Mutating a minibinder against Vgr related protein

The target is Vgr related protein, or possibly one domain of it: MNGRKLTDREIDICRSLFGDAINYSQVQVFNQKWWPFQPRNITMAPDGNLWFHPDSGLFCDSFCGSSAIMRGHFVHEMVHVWQHQSGIFLPLARHPFCRYDYKLVPGKNFASYGIEQQAEIVSHIYLLKQGLKLKNRYILKQYDGLLPFEIKKALVTG

The starting binder is: DDEMLIEKLKFWYEILKFFLAQAKNYSSKTLREQIAILRKAYRDLKKEEAKDWKNQEIKDLIKAILELIEIIIAVFKKLDKELNQ

Co-folded model of the target and the binder:
């Protein structure tokens, strides 16, 4: 069973958010169901790879060329890849009633947000960086210091 | 909508059955980690069970899932104890 690897441009998107917290070379993207009964509109990341239902319309050959909303969806799913690589057993953790909506609480650790809330937070940060506004009306500054990822800046000589 | 939620509930129920069937393959560390995950999910679903759901199939599925989680936790705890003897 062969998946495609992340494209260099997809990795660039992710590095801007996750830095080196994800081992990108291990990630494959499948336009196939992970499980025979996977619901049509559910994307799965049970093994650290992305599994798109073929009838969902959510699979892209490269998300970098897709709409900002589709790139936000990709970022959301890549949080689940990060969670898997961090040791979380996603098939059991992602139950049908996991909350997606969240309220930012000053001082609340990122790890204290729920598994889907974490994915929404990172996706929302990405969308804000792309110039979009969120329904929850949060602005980018309200997320300062929340993400646990270390992002090394490129050194500029001159 | 209710049809989408029913699909998700049935899907997760099948996942739970699959991982129960794999129980003897897990290390003590994995069993304990999965018990912790399942206890959290159980608390979340108990909150949902307490809601006034109009759809009887949703109510039945939530109850069935809660019962299955109880079984899985009991089995995992027994296997963990056996691994540490």
């Amino acid at each position: 069973m062969n998946g495609r690897k992340l494209t260099d441009r997809e990795i660039d998107i992710c590095r801007s958010l996750f830095g080196d917290a994800i081992n990108y070379s291990q990630v494959q993207v499948f336009n196939q169901k992970w499980w025979p009964f996977q619901p049509r509109n559910i994307t799965m990341a049970p093994d650290g790879n992305l599994w798109f239902h073929p009838d969902s319309g959510l699979f892209c050959d490269s998300f970098c060329g897709s709409s900002a909303i589709m790139r936000g969806h990709f970022v959301h799913e890549m949080v689940h890849v990060w969670q898997h690589q961090s040791g979380i057993f996603l098939p059991l953790a992602r139950h049908p009633f996991c909350r997606y909506d969240y309220k930012l609480v000053p001082g609340k650790n990122f790890a204290s947000y729920g598994i889907e809330q974490q994915a929404e937070i990172v996706s929302h940060i990405y969308l804000l960086k792309q110039g979009l506004k969120l329904k929850n009306r949060y602005i980018l500054k309200q997320y300062d210091g929340l993400l646990p990822f270390e992002i090394k800046k490129a050194l500029v000589t001159g | 909508d209710d049809e989408m939620l029913i699909e998700k509930l049935k899907f997760w129920y099948e996942i739970l059955k699959f991982f129960l069937a794999q129980a003897k393959n897990y290390s003590s560390k994995t069993l304990r980690e999965q018990i912790a995950i399942l206890r959290k999910a159980y608390r979340d679903l108990k909150k949902e069970e307490a809601k006034d759901w109009k759809n009887q199939e949703i109510k039945d599925l939530i109850k069935a899932i809660l019962e299955l989680i109880e079984i899985i936790i009991a089995v995992f705890k027994k296997l963990d104890k056996e691994l540490n003897q």

Every structure and effect described here comes from a computer model's assessment of the interface, and none is measured.

1. Q: What happens when the binder takes two mutations, leucine 9 to phenylalanine and leucine 38 to histidine?
A: The pair is predicted to be severely damaging. In the starting design, Leu9 in helix 1 rests against the target's Pro96 and Phe97, and Leu38 in helix 2 meets the target's Leu92. The mutant cannot be placed reliably on the target, so its contacts are unknown. A bulky ring at 9 or a polar ring at 38 could each upset a nonpolar fit, and this step cannot separate them. Both leucines stay.

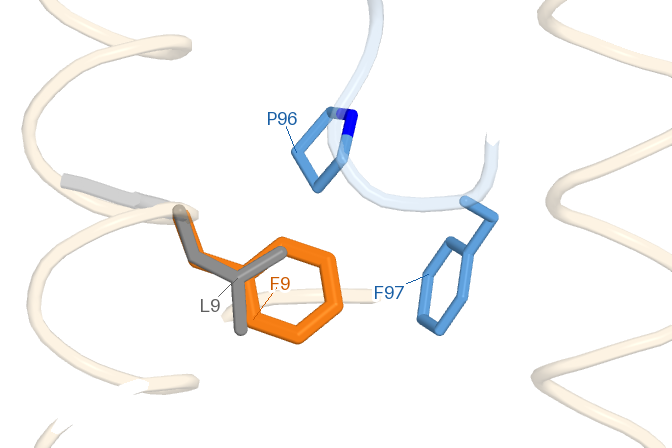
Leucine 9 to phenylalanine beside Pro96 and Phe97, with the old side chain gray, the new one orange and the target's residues blue. These views use one predicted model apiece and draw its polar contacts as dashes; only those that persist from model to model count as bonds in the text.

2. Q: How does leucine 5 to methionine, in the binder's first helix, fare?
A: It is predicted to be tolerated, with no real gain. Both side chains lie against the target's Phe97, and a flexible nonpolar chain seems to serve about as well there as a branched one. Leu5 is kept.

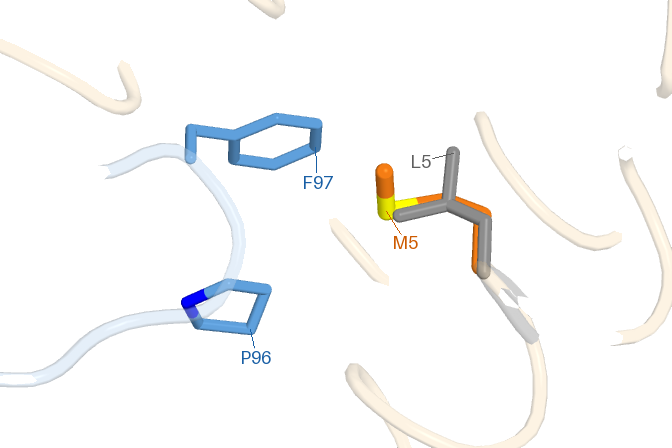
Leucine 5 to methionine, shown with the target's Pro96 and Phe97.

3. Q: What does glutamate 48 to phenylalanine do in the binder's second helix?
A: The calculation disfavors it. Glu48 already touches the target's Phe97, and Phe48 does the same without finding another partner. Two aromatic rings often pair well, so the contacts do not explain the setback. The mutation is dropped.

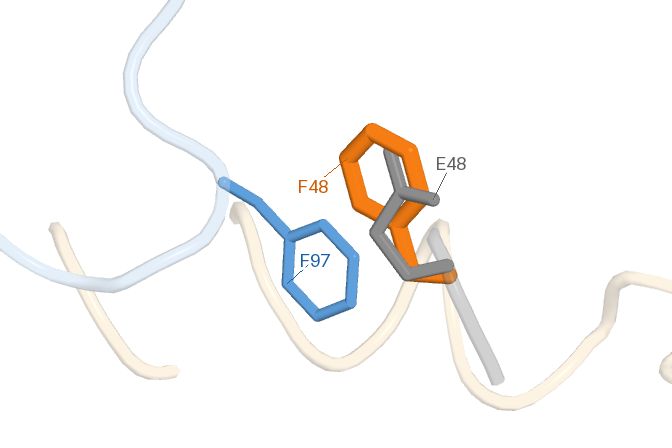
Glutamate 48 to phenylalanine next to the target's Phe97.

4. Q: What comes of the binder's leucine 9 to tyrosine?
A: It is strongly disfavored by the calculation. Where Leu9 sits on the target's Pro96 and Phe97, tyrosine leaves the model without a dependable binding arrangement. This single mutation suggests that an aromatic ring fits poorly here, which could also account for step 1 without involving His38. The starting design remains the best design so far.

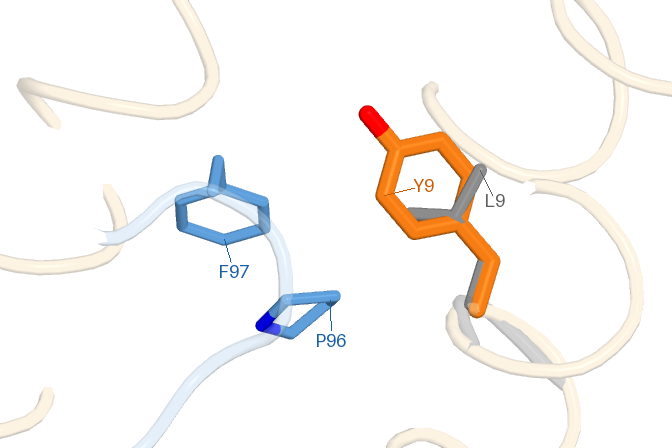
Leucine 9 to tyrosine, with the target's Pro96 and Phe97.

5. Q: And phenylalanine 11 to tyrosine, in helix 1 of the binder?
A: The calculation is indifferent to it. Phe11 lies among the target's loop residues Trp35, Phe37, Gln38, Pro39 and Met44. Tyr11 keeps all of these except Phe37, while the binder's Ile15 picks up Trp35. The site apparently accommodates the added hydroxyl without rewarding it, and the mutation is not adopted.

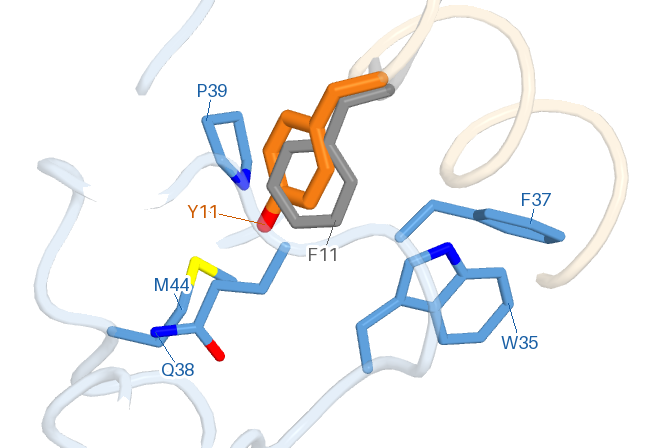
Phenylalanine 11 to tyrosine among the target's Trp35, Phe37, Gln38, Pro39 and Met44.

6. Q: What is the effect of leucine 45 to threonine together with isoleucine 72 to valine?
A: The pair is predicted to be neutral. In binder helix 2, Leu45 touches the target's His95 and Phe97, whereas the shorter threonine reaches only Phe97. Position 72, in helix 3, has no consistent target contact with either side chain. The binder's Trp12 also gains a hydrogen bond to the backbone of the target's Leu92, perhaps offsetting the lost packing. Neither mutation is retained from this step.

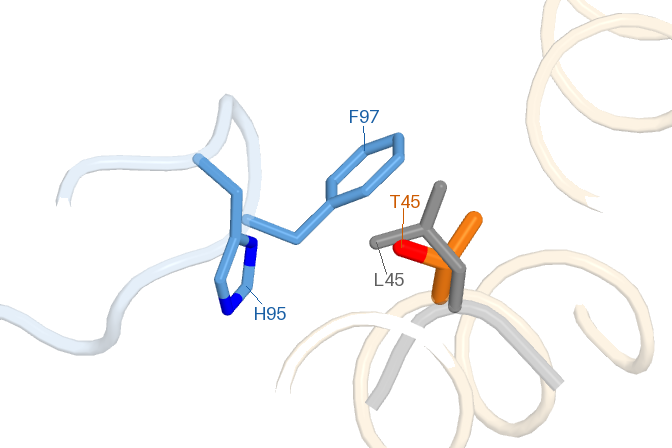
Leucine 45 to threonine near the target's His95 and Phe97.

7. Q: How does the binder respond to glutamate 48 to aspartate?
A: This mutation is predicted to be highly damaging. Asp48 keeps the contact with the target's Phe97 and even forms a salt bridge with its Arg99. However, the binder's Lys51 now lies close to that same arginine. Repulsion between the positive charges may outweigh the new bridge, and aspartate is also a poorer helix former than glutamate. Glu48 stays.

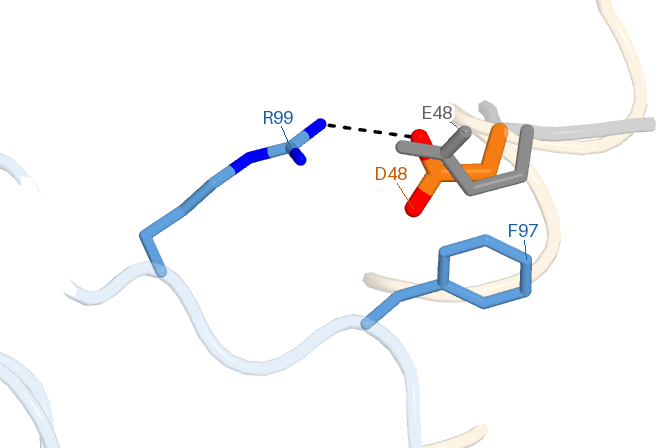
Glutamate 48 to aspartate, with the target's Phe97 and Arg99.

8. Q: What follows from combining lysine 8 to glutamate, phenylalanine 11 to asparagine and leucine 45 to threonine?
A: The calculation favors the combination. In binder helix 1, Glu8 keeps lysine's contacts with the target's Ile42 and Pro96 and adds Pro39. Asn11 gives up the target's Gln38 and Met44, keeps Phe37 and Pro39, and hydrogen bonds to Trp35, on which phenylalanine could only pack. The binder's Glu14 and Ile15 gain contacts with Phe37 and Trp35, respectively, while Thr45 again holds Phe97 and loses His95. A smaller, polar residue at 11 may let the helix settle against the loop, though no one mutation can be credited. All three enter the best design so far.

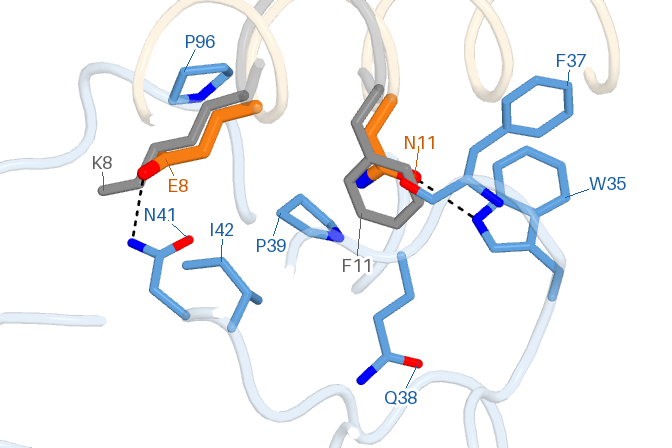
Phenylalanine 11 to asparagine and lysine 8 to glutamate, with the target's Trp35, Phe37, Gln38, Pro39, Asn41, Ile42 and Pro96.

9. Q: What about the binder's glutamate 8 to serine with alanine 41 to serine?
A: Together they are predicted to be tolerated, but no better. The short Ser8 loses the target's Pro39 and Ile42, retaining only Pro96. In helix 2, Ser41 keeps alanine's contact with the target's His95 and adds a hydrogen bond to the backbone of Leu92. The loss and gain may cancel, or both may matter little. Glu8 and Ala41 remain.

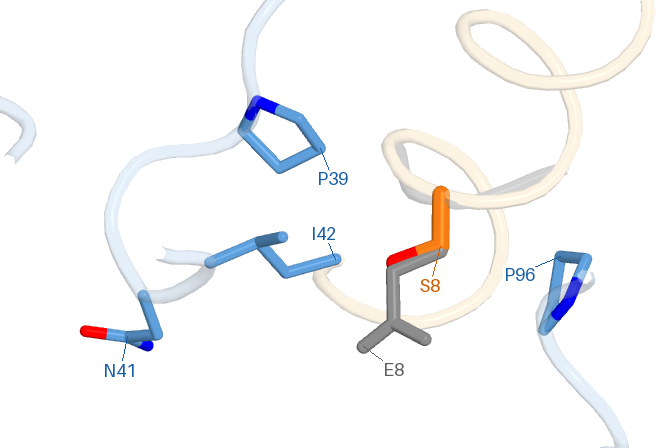
Glutamate 8 to serine, shown with the target's Pro39, Asn41, Ile42 and Pro96.

10. Q: How do leucine 9 to methionine, phenylalanine 19 to tryptophan and isoleucine 37 to methionine fare together?
A: The calculation finds little to choose between this variant and the best design so far. The binder's Met9 preserves the contacts with the target's Pro96 and Phe97, although its neighbor Glu8 loses Pro96. Trp19, in helix 1, keeps the target's Phe89 but loses Pro91 and Leu92. Met37, in helix 2, trades Leu92 for Phe89 and keeps Ala93. Methionine's flexibility may let it fit at position 9 where rigid rings do not. None of these mutations is carried forward.

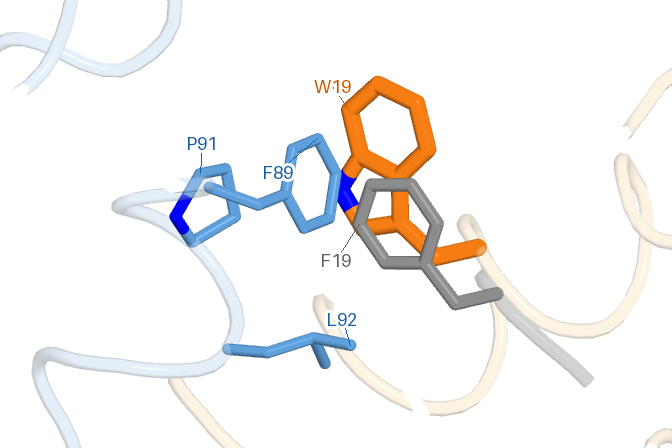
Phenylalanine 19 to tryptophan beside the target's Phe89, Pro91 and Leu92.

11. Q: What does glutamine 34 to methionine do in helix 2 of the binder?
A: It is predicted to be advantageous. Both residues lie against the target's Phe89 and Leu92, but methionine replaces a polar amide with a nonpolar chain of similar length, probably a better match for those hydrophobic partners. Nearby, the binder's Thr30 comes into contact with Phe89 as its Phe19 loses that contact. Met34 joins the best design so far.

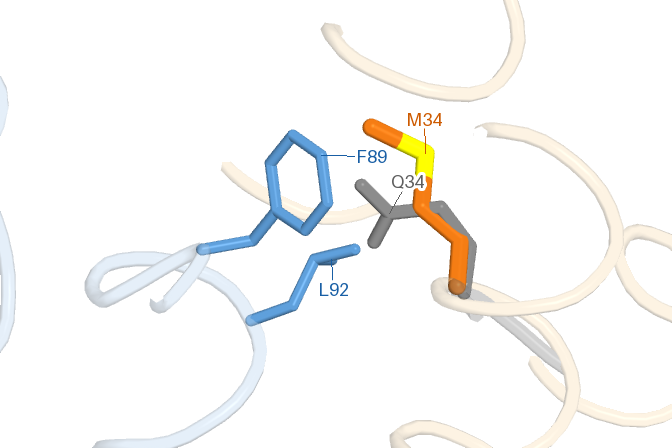
Glutamine 34 to methionine against the target's Phe89 and Leu92.

12. Q: What is the result of the binder's glutamate 48 to tyrosine?
A: The mutation is predicted to be tolerated, without benefit. Tyr48 touches the target's Phe97, just as glutamate does. Ring size alone is therefore unlikely to explain step 3. Tyrosine's hydroxyl might suit this position better than a wholly nonpolar ring, but the binder has also changed since then. Glu48 is retained.

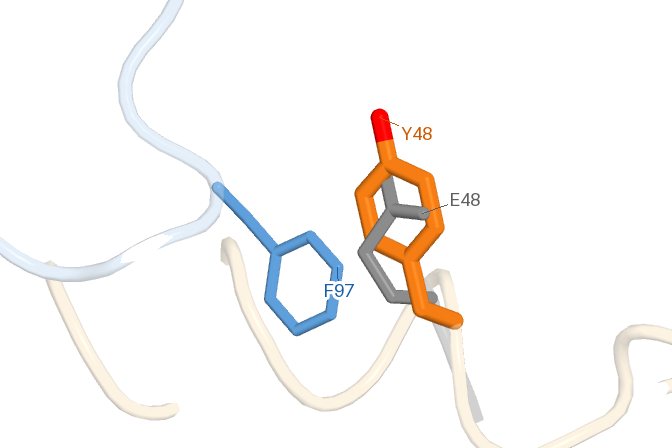
Glutamate 48 to tyrosine next to the target's Phe97.

13. Q: What happens with phenylalanine 18 to valine and phenylalanine 19 to valine, both in binder helix 1?
A: The pair is favored by the calculation. Phe18 by now has no lasting target contact, while Phe19 rests on the target's Pro91 and Leu92. Val18 only grazes the target's Trp35, and Val19 just brushes Phe89 and Leu92. Elsewhere, the binder's Glu7 gains a salt bridge with the target's Arg40 and its Leu38 meets Leu92, while its Thr30 and Ile37 lose Phe89. Removing bulk may allow the helices to seat differently, though the two mutations cannot be judged separately. Both valines are carried forward.

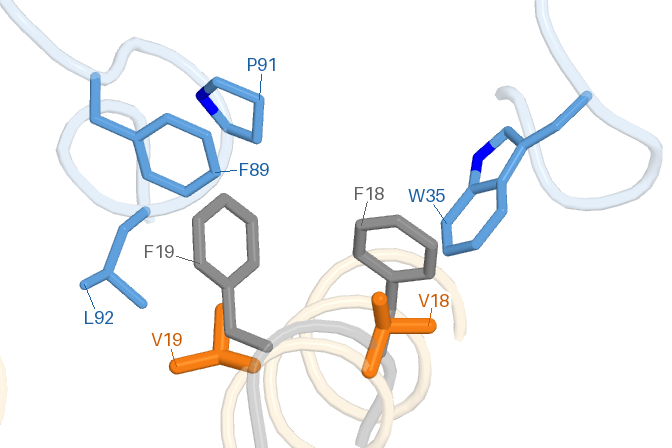
Phenylalanine 19 to valine and phenylalanine 18 to valine, with the target's Trp35, Phe89, Pro91 and Leu92.

14. Q: How does glutamate 8 to methionine affect the binder?
A: Its predicted effect is negligible. Met8 touches the same target residues as Glu8, namely Pro39, Ile42 and Pro96, while the binder's Glu7 loses its salt bridge with the target's Arg40. Neither that bridge nor a negative charge at 8 seems essential. Glu8 stays.

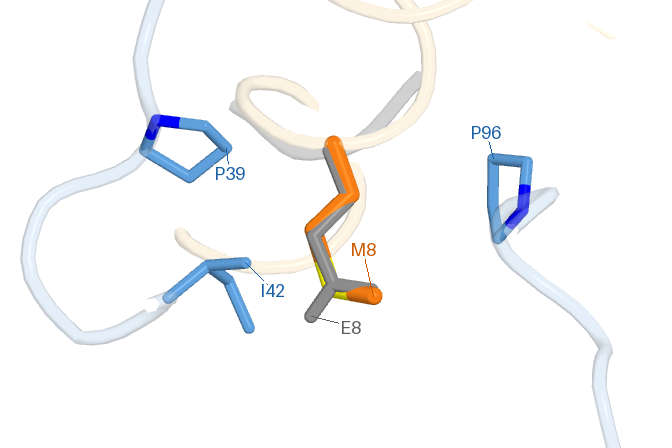
Glutamate 8 to methionine among the target's Pro39, Ile42 and Pro96.

15. Q: What comes of methionine 4 to isoleucine, glutamate 8 to methionine and alanine 41 to valine together?
A: The calculation strongly disfavors the set. Early in binder helix 1, Met4 rests on the target's Asn41, which Ile4 hardly reaches. Met8 keeps Pro39, Ile42 and Pro96, and the binder's Val41 still touches the target's His95. Since Met8 alone is neutral, suspicion falls on the other two mutations or on the combination. Isoleucine may lack reach, or valine may crowd a spot that accepts alanine and serine. All three are discarded.

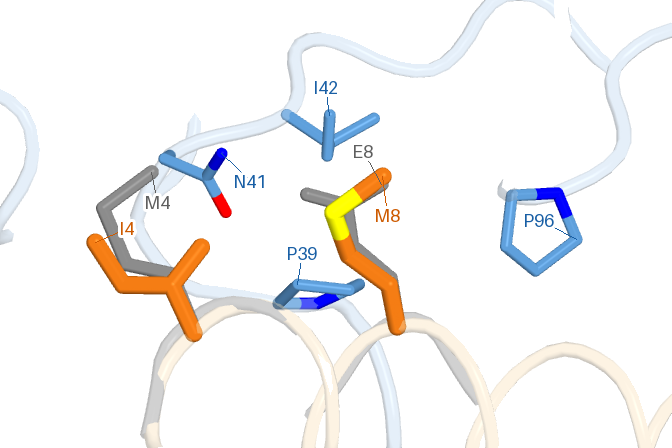
Glutamate 8 to methionine and methionine 4 to isoleucine, with the target's Pro39, Asn41, Ile42 and Pro96.

The best design overall comes from step 13. It carries Glu8, Asn11, Val18, Val19, Met34 and Thr45, has a confidently modelled interface, and is strongly favored over the start by the calculation.

Its sequence is: DDEMLIEELKNWYEILKVVLAQAKNYSSKTLREMIAILRKAYRDTKKEEAKDWKNQEIKDLIKAILELIEIIIAVFKKLDKELNQ

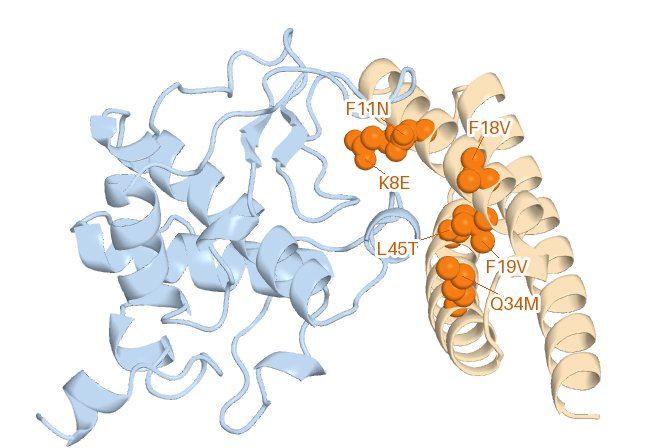
The final complex, with the target pale blue, the binder pale orange and the side chains that differ from the start as orange spheres.

What this target wants, according to the predictions, is mostly nonpolar coverage from Phe89 to Phe97, supported by a few hydrogen bonds. The binder's Met34, Ile37 and Leu38 cover the target's Leu92 and its neighbors, and methionine over glutamine at 34 is the one gain traced to a single mutation. The binder's Leu5, Leu9, Thr45, Glu48, Trp53 and Ile62 surround the target's Phe97, with leucine or methionine suiting positions 5 and 9. Two binder residues that are never varied supply hydrogen bonds: Trp12 to the backbone of the target's Pro91 and Leu92, and Asp44 to its His95.

Along the target's loop from Trp35 to Ile42, the favored binder is more polar, with Asn11 hydrogen bonding to Trp35, Glu7 pairing with Arg40, and a permissive position 8. The predictions also favor valines over phenylalanines at binder positions 18 and 19, taken as a pair, and a small residue at 41 appears the safer choice. They argue against aromatic rings at 9, aspartate or phenylalanine at 48, and the combination of Ile4, Met8 and Val41.